The target is bacterial methylated-DNA--[protein]-cysteine S-methyltransferase.

Target sequence: MEDNFRKKVLEVVKKIPRGKVLSYKQVAAKAGNFRAARAVGMIMKNNHDKNVPCHRVILSSGKLGGYNGNLGEKRALLRAEGYLK

Starting antibody Fv, with heavy (HC) and light (LC) chains each numbered sequentially: VH: QVQLVQSGAEVKKPGASVKVSCKASGYTFTDYYMHWVRQAPGQGLEWMGRINLPRDETKYAPRLQDRVTMTRDTSTSTVYMELSSLRSEDTAVYYCARSDLVNPEDYYWGQGTTVTVSS VL: DVVMTQSPLSLPVTLGQPASISCKSSQSLLDEGGINELNWFQQRPGQSPRRLIYEASNRASGVPDRFSGSGSGTDFTLKISRVEAEDVGVYYCMQDVDAISTFGQGTRLEIK

This is the structural model for those sequences.
Amino acid sequence: MEDNFRKKVLEVVKKIPRGKVLSYKQVAAKAGNFRAARAVGMIMKNNHDKNVPCHRVILSSGKLGGYNGNLGEKRALLRAEGYLK
Amino acid sequence: QVQLVQSGAEVKKPGASVKVSCKASGYTFTDYYMHWVRQAPGQGLEWMGRINLPRDETKYAPRLQDRVTMTRDTSTSTVYMELSSLRSEDTAVYYCARSDLVNPEDYYWGQGTTVTVSS
Amino acid sequence: DVVMTQSPLSLPVTLGQPASISCKSSQSLLDEGGINELNWFQQRPGQSPRRLIYEASNRASGVPDRFSGSGSGTDFTLKISRVEAEDVGVYYCMQDVDAISTFGQGTRLEIK
């Protein structure tokens, strides 16, 4: 069931501290399916719960990634949190 | 007008080290990756590594990781690549190249630095 | 290690005719966002490389529309619809799907 995986993903992402990030692959692995990084991306894209810090999930390449043209906001949030200097 | 200006040509003996600089201008220095790519005479491009400038974090090609170091100096907007224990097969043109952490369109190359390793 | 294999390695072309270069990767180049992290670079004789194509199919700024890229996953193609004299040089594909990038061997395009 994808619903159980989605819940595990959201719990993993909620635990990412301010100033830190995980990659989509790392989140997928911690949520129990290391091959599901694309599904993590879709879950983050569709998430509307402001208590889930989706901006702290980035591509394994180190690029920030993004959807809907909000990459400037993600960069600003990560800089404000001290992840980007 | 983004510019990447590299240091001048170097001639080295085997066993020495070389440190090539790449000075960036025309933009905010810390928002990018800086890659190093080399090209031996008559050969193809070989990616050596990159530094994540806002993180000051490096990744190196596994073949070179024991000999290459990349550093930054934000006060002078300069990135350095140092290659140690030089061999004749390290003779090449060394390029820096900039890519953006976010905007995939931005990609620029320095002019290249010739390093010759000969006895 | 993602191995990038280009074919052909040497490509003689008549002016005005089309050219096609293949690039195959040992692993999928799709990133976590579903984007193919495949670049094409051109290196003219005596010059630094310049990027032609990013994300498999997007032309970089200033690149003529006779250049196009296509493909997904592990198989990619660069096409030049009508080769011009200025297109002489070596063409490289490069992946940057993970933190370590790799180039193909290069394809030397020459006018015959």
């Amino acid at each position: 069931m994808e619903d159980n995986f989605r819940k595990k993903v959201l719990e993993v992402v909620k635990k990412i501290p301010r100033g830190k990030v995980l990659s989509y692959k790392q989140v997928a692995a911690k949520a129990g399916n290391f091959r599901a990084a694309r599904a993590v991306g879709m879950i983050m894209k569709n998430n509307h719960d402001k208590n889930v810090p989706c901006h702290r999930v980035i591509l394994s390449s180190g690029k920030l990634g993004g959807y809907n043209g909000n990459l400037g906001e993600k960069r600003a949030l990560l800089r404000a949190e001290g992840y980007l200097k | 007008q983004v510019q990447l200006v590299q240091s001048g040509a170097e001639v080295k003996k085997p066993g020495a080290s070389v440190k090539v600089s790449c000075k960036a201008s025309g933009y905010t220095f810390t928002d990018y990756y800086m890659h190093w790519v080399r090209q031996a005479p008559g050969q193809g491009l070989e990616w050596m590594g990159r530094i994540n400038l806002p993180r000051d974090e490096t990744k190196y090609a596994p073949r070179l990781q024991d000999r290459v170091t990349m550093t930054r100096d934000t006060s002078t907007s300069t990135v350095y690549m140092e290659l140690s224990s030089l061999r004749s097969e390290d003779t090449a043109v060394y390029y820096c190249a900039r890519s953006d952490l976010v905007n995939p369109e931005d990609y620029y190359w320095g002019q290249g630095t010739t390093v010759t390793v000969s006895s | 290690d993602v191995v990038m294999t280009q074919s052909p390695l040497s490509l003689p072309v008549t002016l005005g005719q089309p050219a096609s270069i293949s690039c195959k990767s040992s692993q999928s180049l799709l990133d976590e966002g579903g984007i193919n992290e495949l670049n094409w670079f051109q290196q003219r004789p005596g010059q630094s490389p310049r990027r032609l194509i990013y994300e498999a199919s997007n032309r970089a700024s200033g690149v003529p529309d006779r250049f196009s890229g296509s493909g997904s996953g592990t198989d990619f193609t660069l096409k030049i619809s009508r080769v011009e004299a200025e297109d002489v040089g070596v063409y490289y594909c490069m992946q940057d799907v993970d933190a370590i990038s790799t180039f193909g061997q290069g394809t030397r395009l020459e006018i015959k």

Every structure and effect described here is computed, not measured.

## Round 1: HC Arg55Phe

Which label fits HC Arg55Phe: beneficial, detrimental or neutral?

Prediction: Strongly detrimental. In CDR-H2, Arg55 lies against target Tyr83 and hydrogen-bonds to its backbone. Phenylalanine cannot donate that bond, which may be why the variant has no reliable pose. The starting design remains the running best.

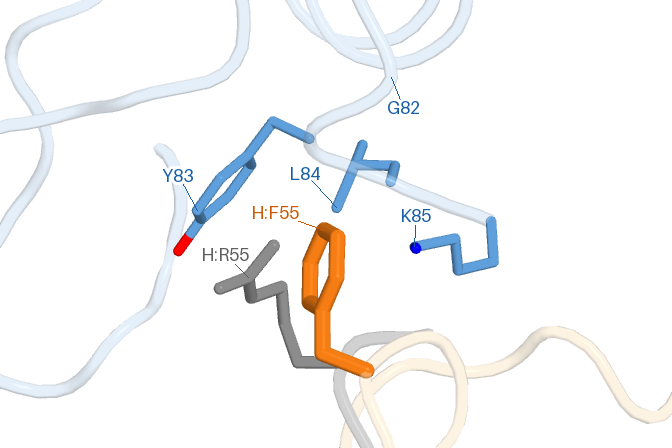
HC Arg55Phe overlaid on the earlier pose near target Tyr83, with the old side chain gray, the new orange and target residues blue. Each close-up shows one of several predicted models, with close polar atoms joined by dashes; the description keeps to bonds found in a majority of the models.

## Round 2: HC Val102Thr

What does HC Val102Thr do to binding?

Prediction: Nothing notable; modelled binding holds steady. Valine and the similarly shaped threonine both nestle against target Leu64, Leu71 and Arg75, so this CDR-H3 site seems to tolerate a hydroxyl. Elsewhere, LC Glu32 loses its packing against target Lys25. Valine stays.

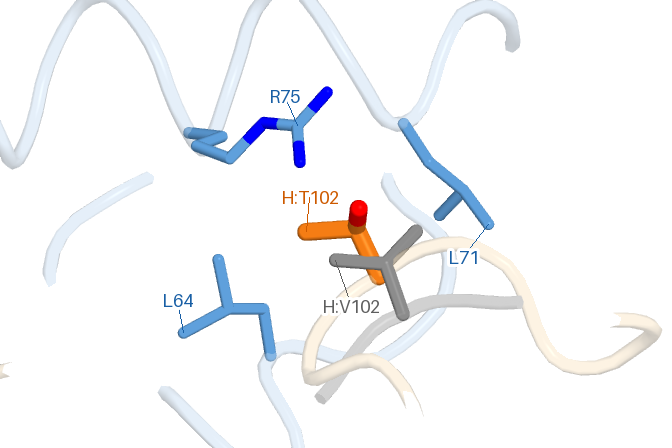
HC Val102Thr beside target Leu64, Leu71 and Arg75.

## Round 3: HC Asp100Glu, LC Gly34Leu

How do HC Asp100Glu and LC Gly34Leu together affect binding?

Prediction: They impair computed binding and are discarded. HC Asp100 in CDR-H3 only grazes target Arg75, as LC Gly34 in CDR-L1 does target Arg38. The variant cannot be placed with confidence, and such faint original contacts do not reveal which substitution is responsible.

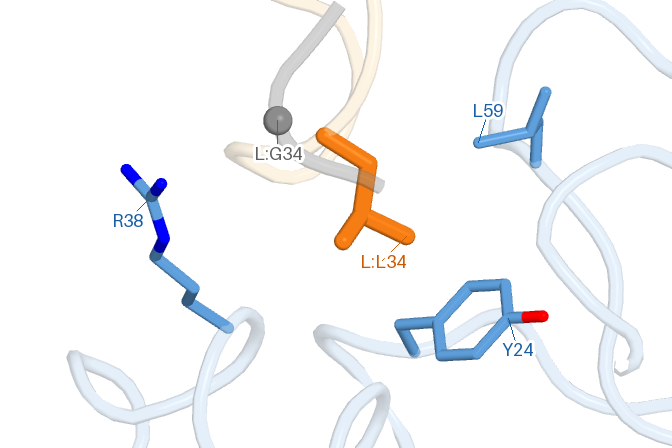
LC Gly34Leu near target Tyr24, Arg38 and Leu59.

## Round 4: HC Arg55Trp

Would you keep the HC Arg55Trp variant or drop it?

Prediction: Drop it; binding is expected to suffer badly. Arginine's packing and hydrogen bond with target Tyr83 give way to an uncertain pose. Two aromatic replacements have now fared poorly, suggesting that this site prefers a flexible, polar side chain to a ring.

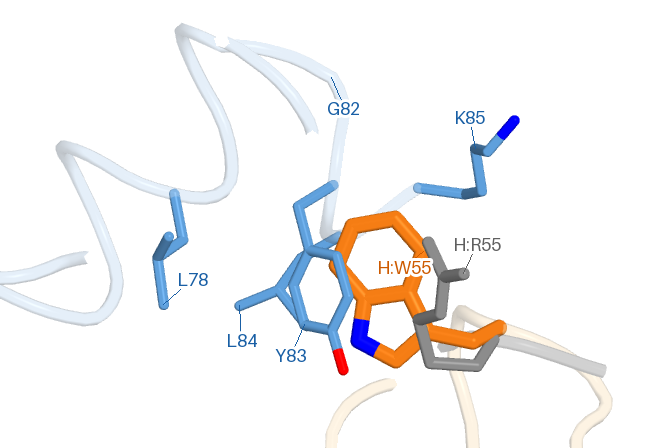
HC Arg55Trp overlaid on the earlier pose near target Tyr83 and Leu84.

## Round 5: HC Arg50Tyr

Is HC Arg50Tyr beneficial, detrimental or neutral?

Prediction: Highly detrimental, so arginine stays. From CDR-H2, Arg50 hydrogen-bonds to the backbone of target Ser61. No dependable pose emerges with tyrosine, whose rigid ring may be unable to bring a donor to the same spot.

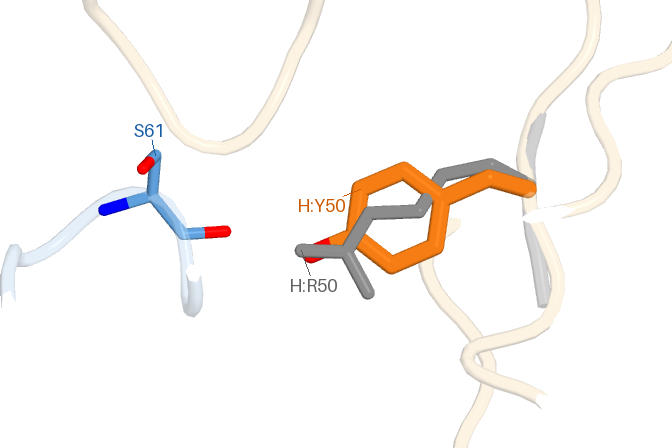
HC Arg50Tyr overlaid on the earlier pose beside target Ser61.

## Round 6: LC Gly34Lys

What happens to binding with LC Gly34Lys?

Prediction: Modelled binding weakens sharply, and glycine is retained. Gly34 just brushes target Arg38, while the lysine variant has no settled pose. Repulsion between positive charges is plausible, but leucine here was also part of an unfavorable pair, so the loop may simply need glycine's small size or flexibility.

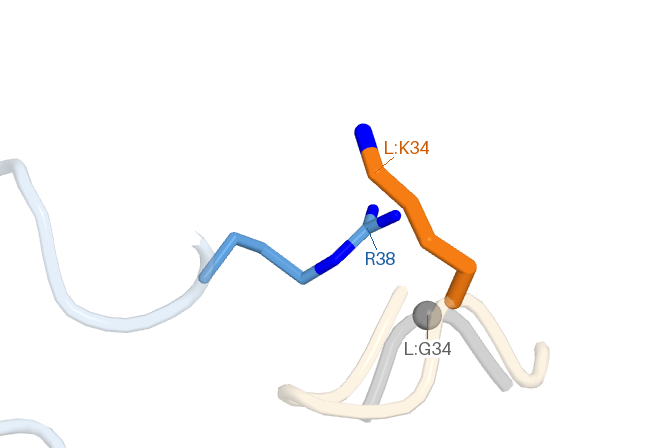
LC Gly34Lys overlaid on the earlier pose beside target Arg38.

## Round 7: HC Tyr33Arg, LC Ala99Leu

What effect do HC Tyr33Arg and LC Ala99Leu have on binding?

Prediction: They leave computed binding about unchanged and are not adopted. HC Tyr33 in CDR-H1 rests on target Gly62 and hydrogen-bonds to the backbone of Ser61, Gly62 and Lys63. Arginine instead lies against target Lys63, bringing like charges close. In CDR-L3, Ala99 skims target Ser60 and Ser61, and leucine only Ser60.

HC Arg50 and Arg55 lose their bonds to the target backbone, but gains may compensate: HC Asn52 bonds to the backbone of target Ser61, HC Phe29 meets target Arg75, and HC Asp31 meets target Leu84.

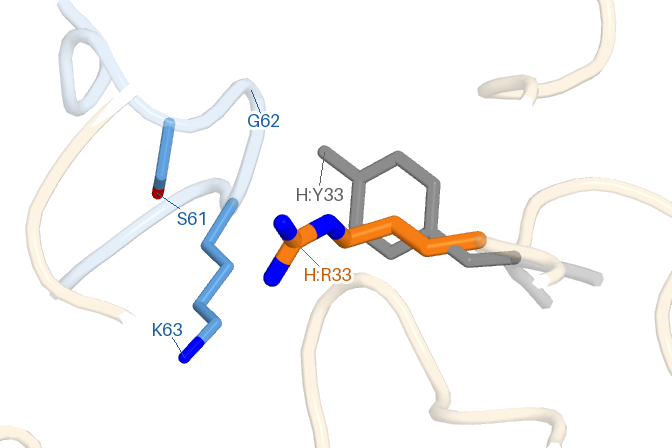
HC Tyr33Arg beside target Ser61, Gly62 and Lys63.

## Round 8: HC Val102Asp, LC Asp31Trp

Should the variant with HC Val102Asp and LC Asp31Trp be kept or dropped?

Prediction: Dropped; expected binding falls steeply. HC Val102 sits against target Leu64, Leu71 and Arg75, and LC Asp31 in CDR-L1 against target Leu59. The variant lacks a trustworthy pose. Burying a charge among leucines could be costly, as could fitting in tryptophan, but the effects cannot be separated.

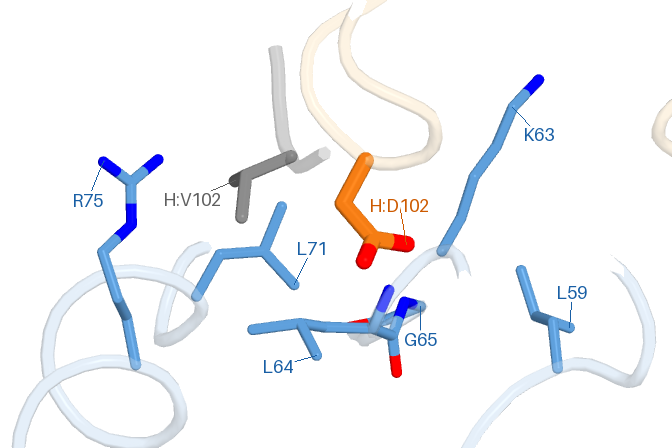
HC Val102Asp overlaid on the earlier pose near target Leu64, Leu71 and Arg75.

## Round 9: HC Pro54Tyr

Would you call HC Pro54Tyr beneficial, detrimental or neutral?

Prediction: Severely detrimental, so proline stays. Pro54 in CDR-H2 contacts target Leu84 and forms a backbone-to-backbone hydrogen bond with target Lys85. With tyrosine, the pose is uncertain. Proline's compact ring probably shapes the loop to fit this end of the target.

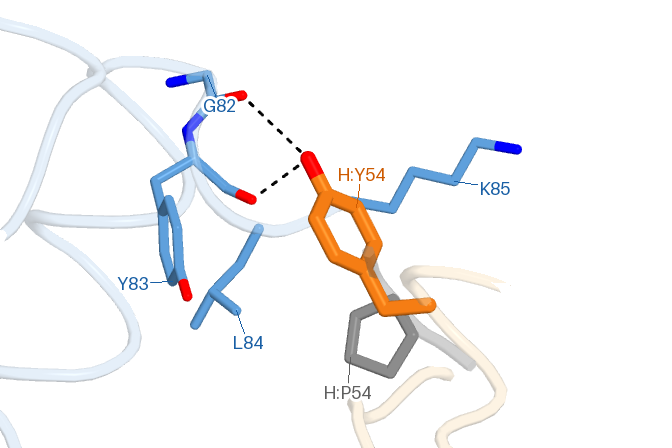
HC Pro54Tyr near target Leu84 and Lys85.

## Round 10: HC Tyr33Leu, LC Asp96Glu

What do HC Tyr33Leu and LC Asp96Glu do to binding?

Prediction: They strengthen modelled binding, and this variant becomes the running best. Leucine gives up tyrosine's hydrogen bonds and only grazes target Ser61 and Lys63. In CDR-L3, glutamate preserves aspartate's salt bridge to target Lys63, while HC Asp31 gains packing against target Arg75. Glutamate's longer reach may suit the bridge, but the contacts do not clearly explain the gain, and neither substitution can be credited alone.

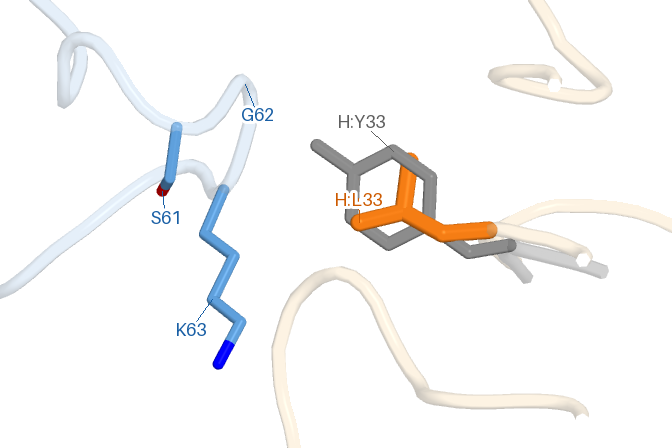
HC Tyr33Leu beside target Ser61, Gly62 and Lys63.

## Round 11: HC Leu33Phe

How does HC Leu33Phe affect binding?

Prediction: It enhances computed binding and joins the running best. Where leucine hardly reaches the target, phenylalanine lies against Gly62 and Lys63. A flat ring likely fits well over glycine, which has no side chain in the way. HC Thr30 also gains a backbone hydrogen bond to target Arg79, and HC Leu101 now packs against target Leu64.

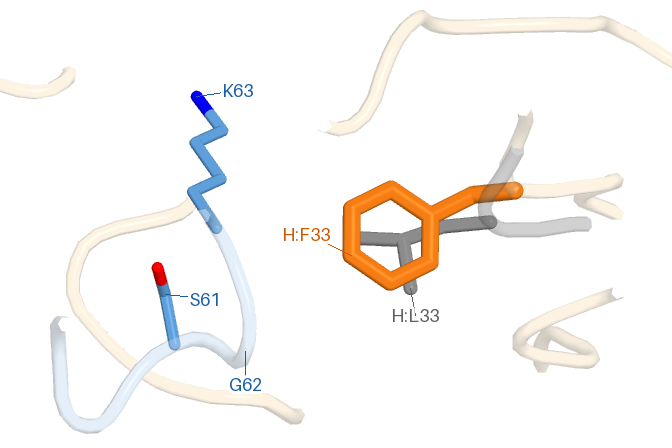
HC Leu33Phe beside target Ser61, Gly62 and Lys63.

## Round 12: HC Phe33Asp, HC Asp100Ile

Would you keep or drop HC Phe33Asp with HC Asp100Ile?

Prediction: Drop the pair; modelled binding suffers greatly. In the running best, HC Phe33 covers target Gly62 and Lys63, and HC Asp100 now forms a salt bridge with target Arg75. The variant removes both the ring and that bridging charge, and has no reliable pose. Either loss could matter.

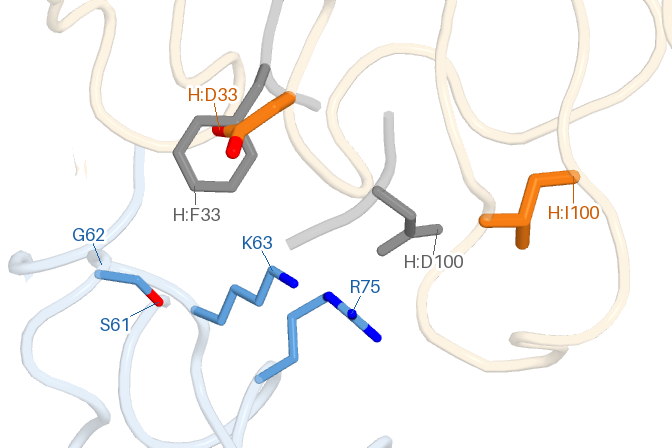
HC Phe33Asp and Asp100Ile near target Gly62, Lys63 and Arg75.

## Round 13: HC Phe33Ser, HC Val102Leu

Are HC Phe33Ser and HC Val102Leu together beneficial, detrimental or neutral?

Prediction: Strongly detrimental; neither is carried forward. Serine loses the ring's packing against target Gly62 and Lys63 and makes no stable contact, whereas leucine retains valine's partners, target Leu64, Leu71 and Arg75. HC Thr30 loses its bond to target Arg79, and HC Asp31 and Pro54 stop packing against target Arg75 and Leu84, respectively. The missing ring, leucine's extra bulk or both may shift the heavy chain.

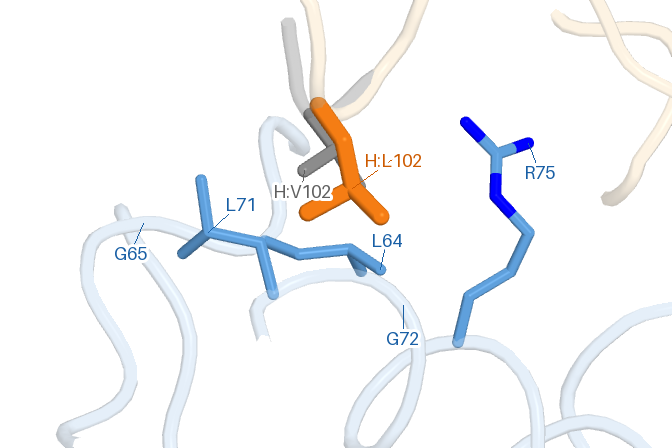
HC Val102Leu beside target Leu64, Leu71 and Arg75.

## Round 14: HC Arg50Gln

What does HC Arg50Gln do to binding?

Prediction: It weakens expected binding, so arginine remains. The hydrogen bond to the backbone of target Ser61 dwindles to a faint touch. Glutamine and tyrosine can both donate hydrogen bonds, so their poor showing suggests that arginine's reach or charge matters.

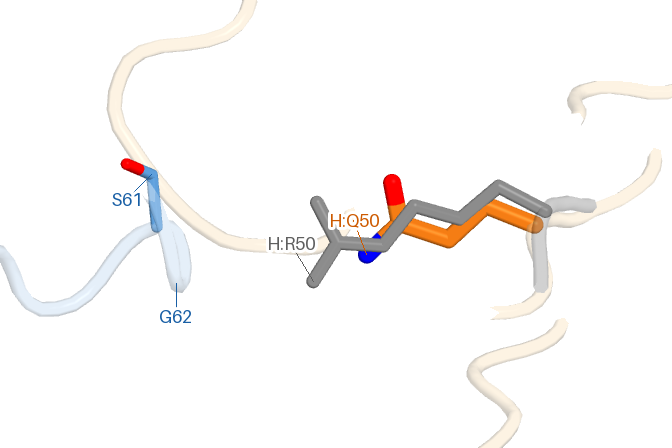
HC Arg50Gln near target Ser61 and Gly62.

## Round 15: LC Gly33Thr

How does binding respond to LC Gly33Thr?

Prediction: Computed binding improves, and threonine enters the running best. Gly33 in CDR-L1 merely skims target Leu59, whereas threonine rests against target Tyr24. Its short, branched side chain probably adds contact surface without crowding the loop.

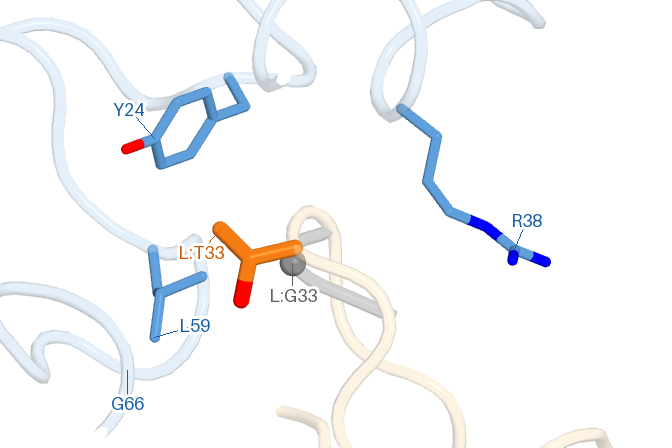
LC Gly33Thr near target Tyr24, Arg38 and Leu59.

## Round 16: HC Pro104Phe, LC Glu96Tyr

Would you keep or drop HC Pro104Phe with LC Glu96Tyr?

Prediction: Drop them; modelled binding is far weaker. HC Pro104 in CDR-H3 leans on target Tyr67, and LC Glu96 both lies against target Lys63 and forms a salt bridge with it. The variant cannot be placed reliably. Tyrosine removes the bridging charge and phenylalanine may reshape CDR-H3, but their shares of the loss are unknown.

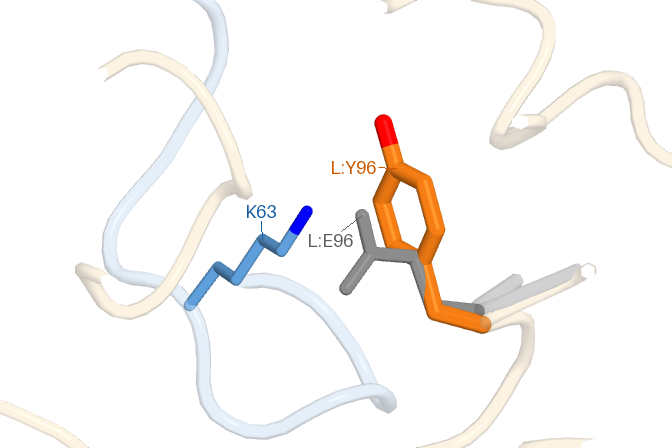
LC Glu96Tyr overlaid on the earlier pose beside target Lys63.

## What the predictions favor

The overall best design comes from round 15 and is predicted to bind far better than the start. Its net substitutions are HC Tyr33Phe, LC Gly33Thr and LC Asp96Glu.

Final sequence: VH: QVQLVQSGAEVKKPGASVKVSCKASGYTFTDYFMHWVRQAPGQGLEWMGRINLPRDETKYAPRLQDRVTMTRDTSTSTVYMELSSLRSEDTAVYYCARSDLVNPEDYYWGQGTTVTVSS VL: DVVMTQSPLSLPVTLGQPASISCKSSQSLLDETGINELNWFQQRPGQSPRRLIYEASNRASGVPDRFSGSGSGTDFTLKISRVEAEDVGVYYCMQEVDAISTFGQGTRLEIK

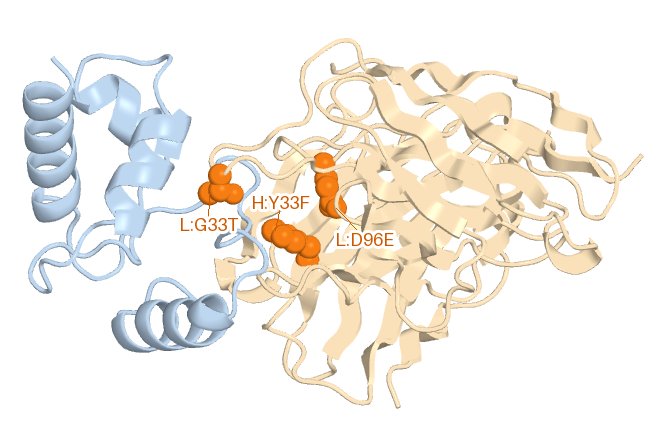
The final complex, with the target pale blue, the binder pale orange and side chains that differ from the start as orange spheres.

The predictions favor acidic side chains facing the target's positive charges: HC Asp31 at Arg75 and Arg79, HC Asp100 at Arg75, LC Glu37 and Glu96 at Lys63, and LC Asp98 at Lys25. Arginines at HC 50 and 55 suit the target backbone at Ser61 and Tyr83, while LC Glu32 hydrogen-bonds to target Ser60.

For packing, they favor phenylalanine at HC 33 over target Gly62 and Lys63, threonine at LC 33 against target Tyr24, and a compact, uncharged residue at HC 102 beside target Leu64 and Leu71. They favor retaining HC Pro54 and LC Gly34, and avoiding aromatic replacements at HC 50, 54 and 55. Small polar residues at HC 33, aspartate at HC 102, and loss of HC Asp100, HC Pro104 or the acid at LC 96 also look unfavorable, though that evidence comes only from paired substitutions.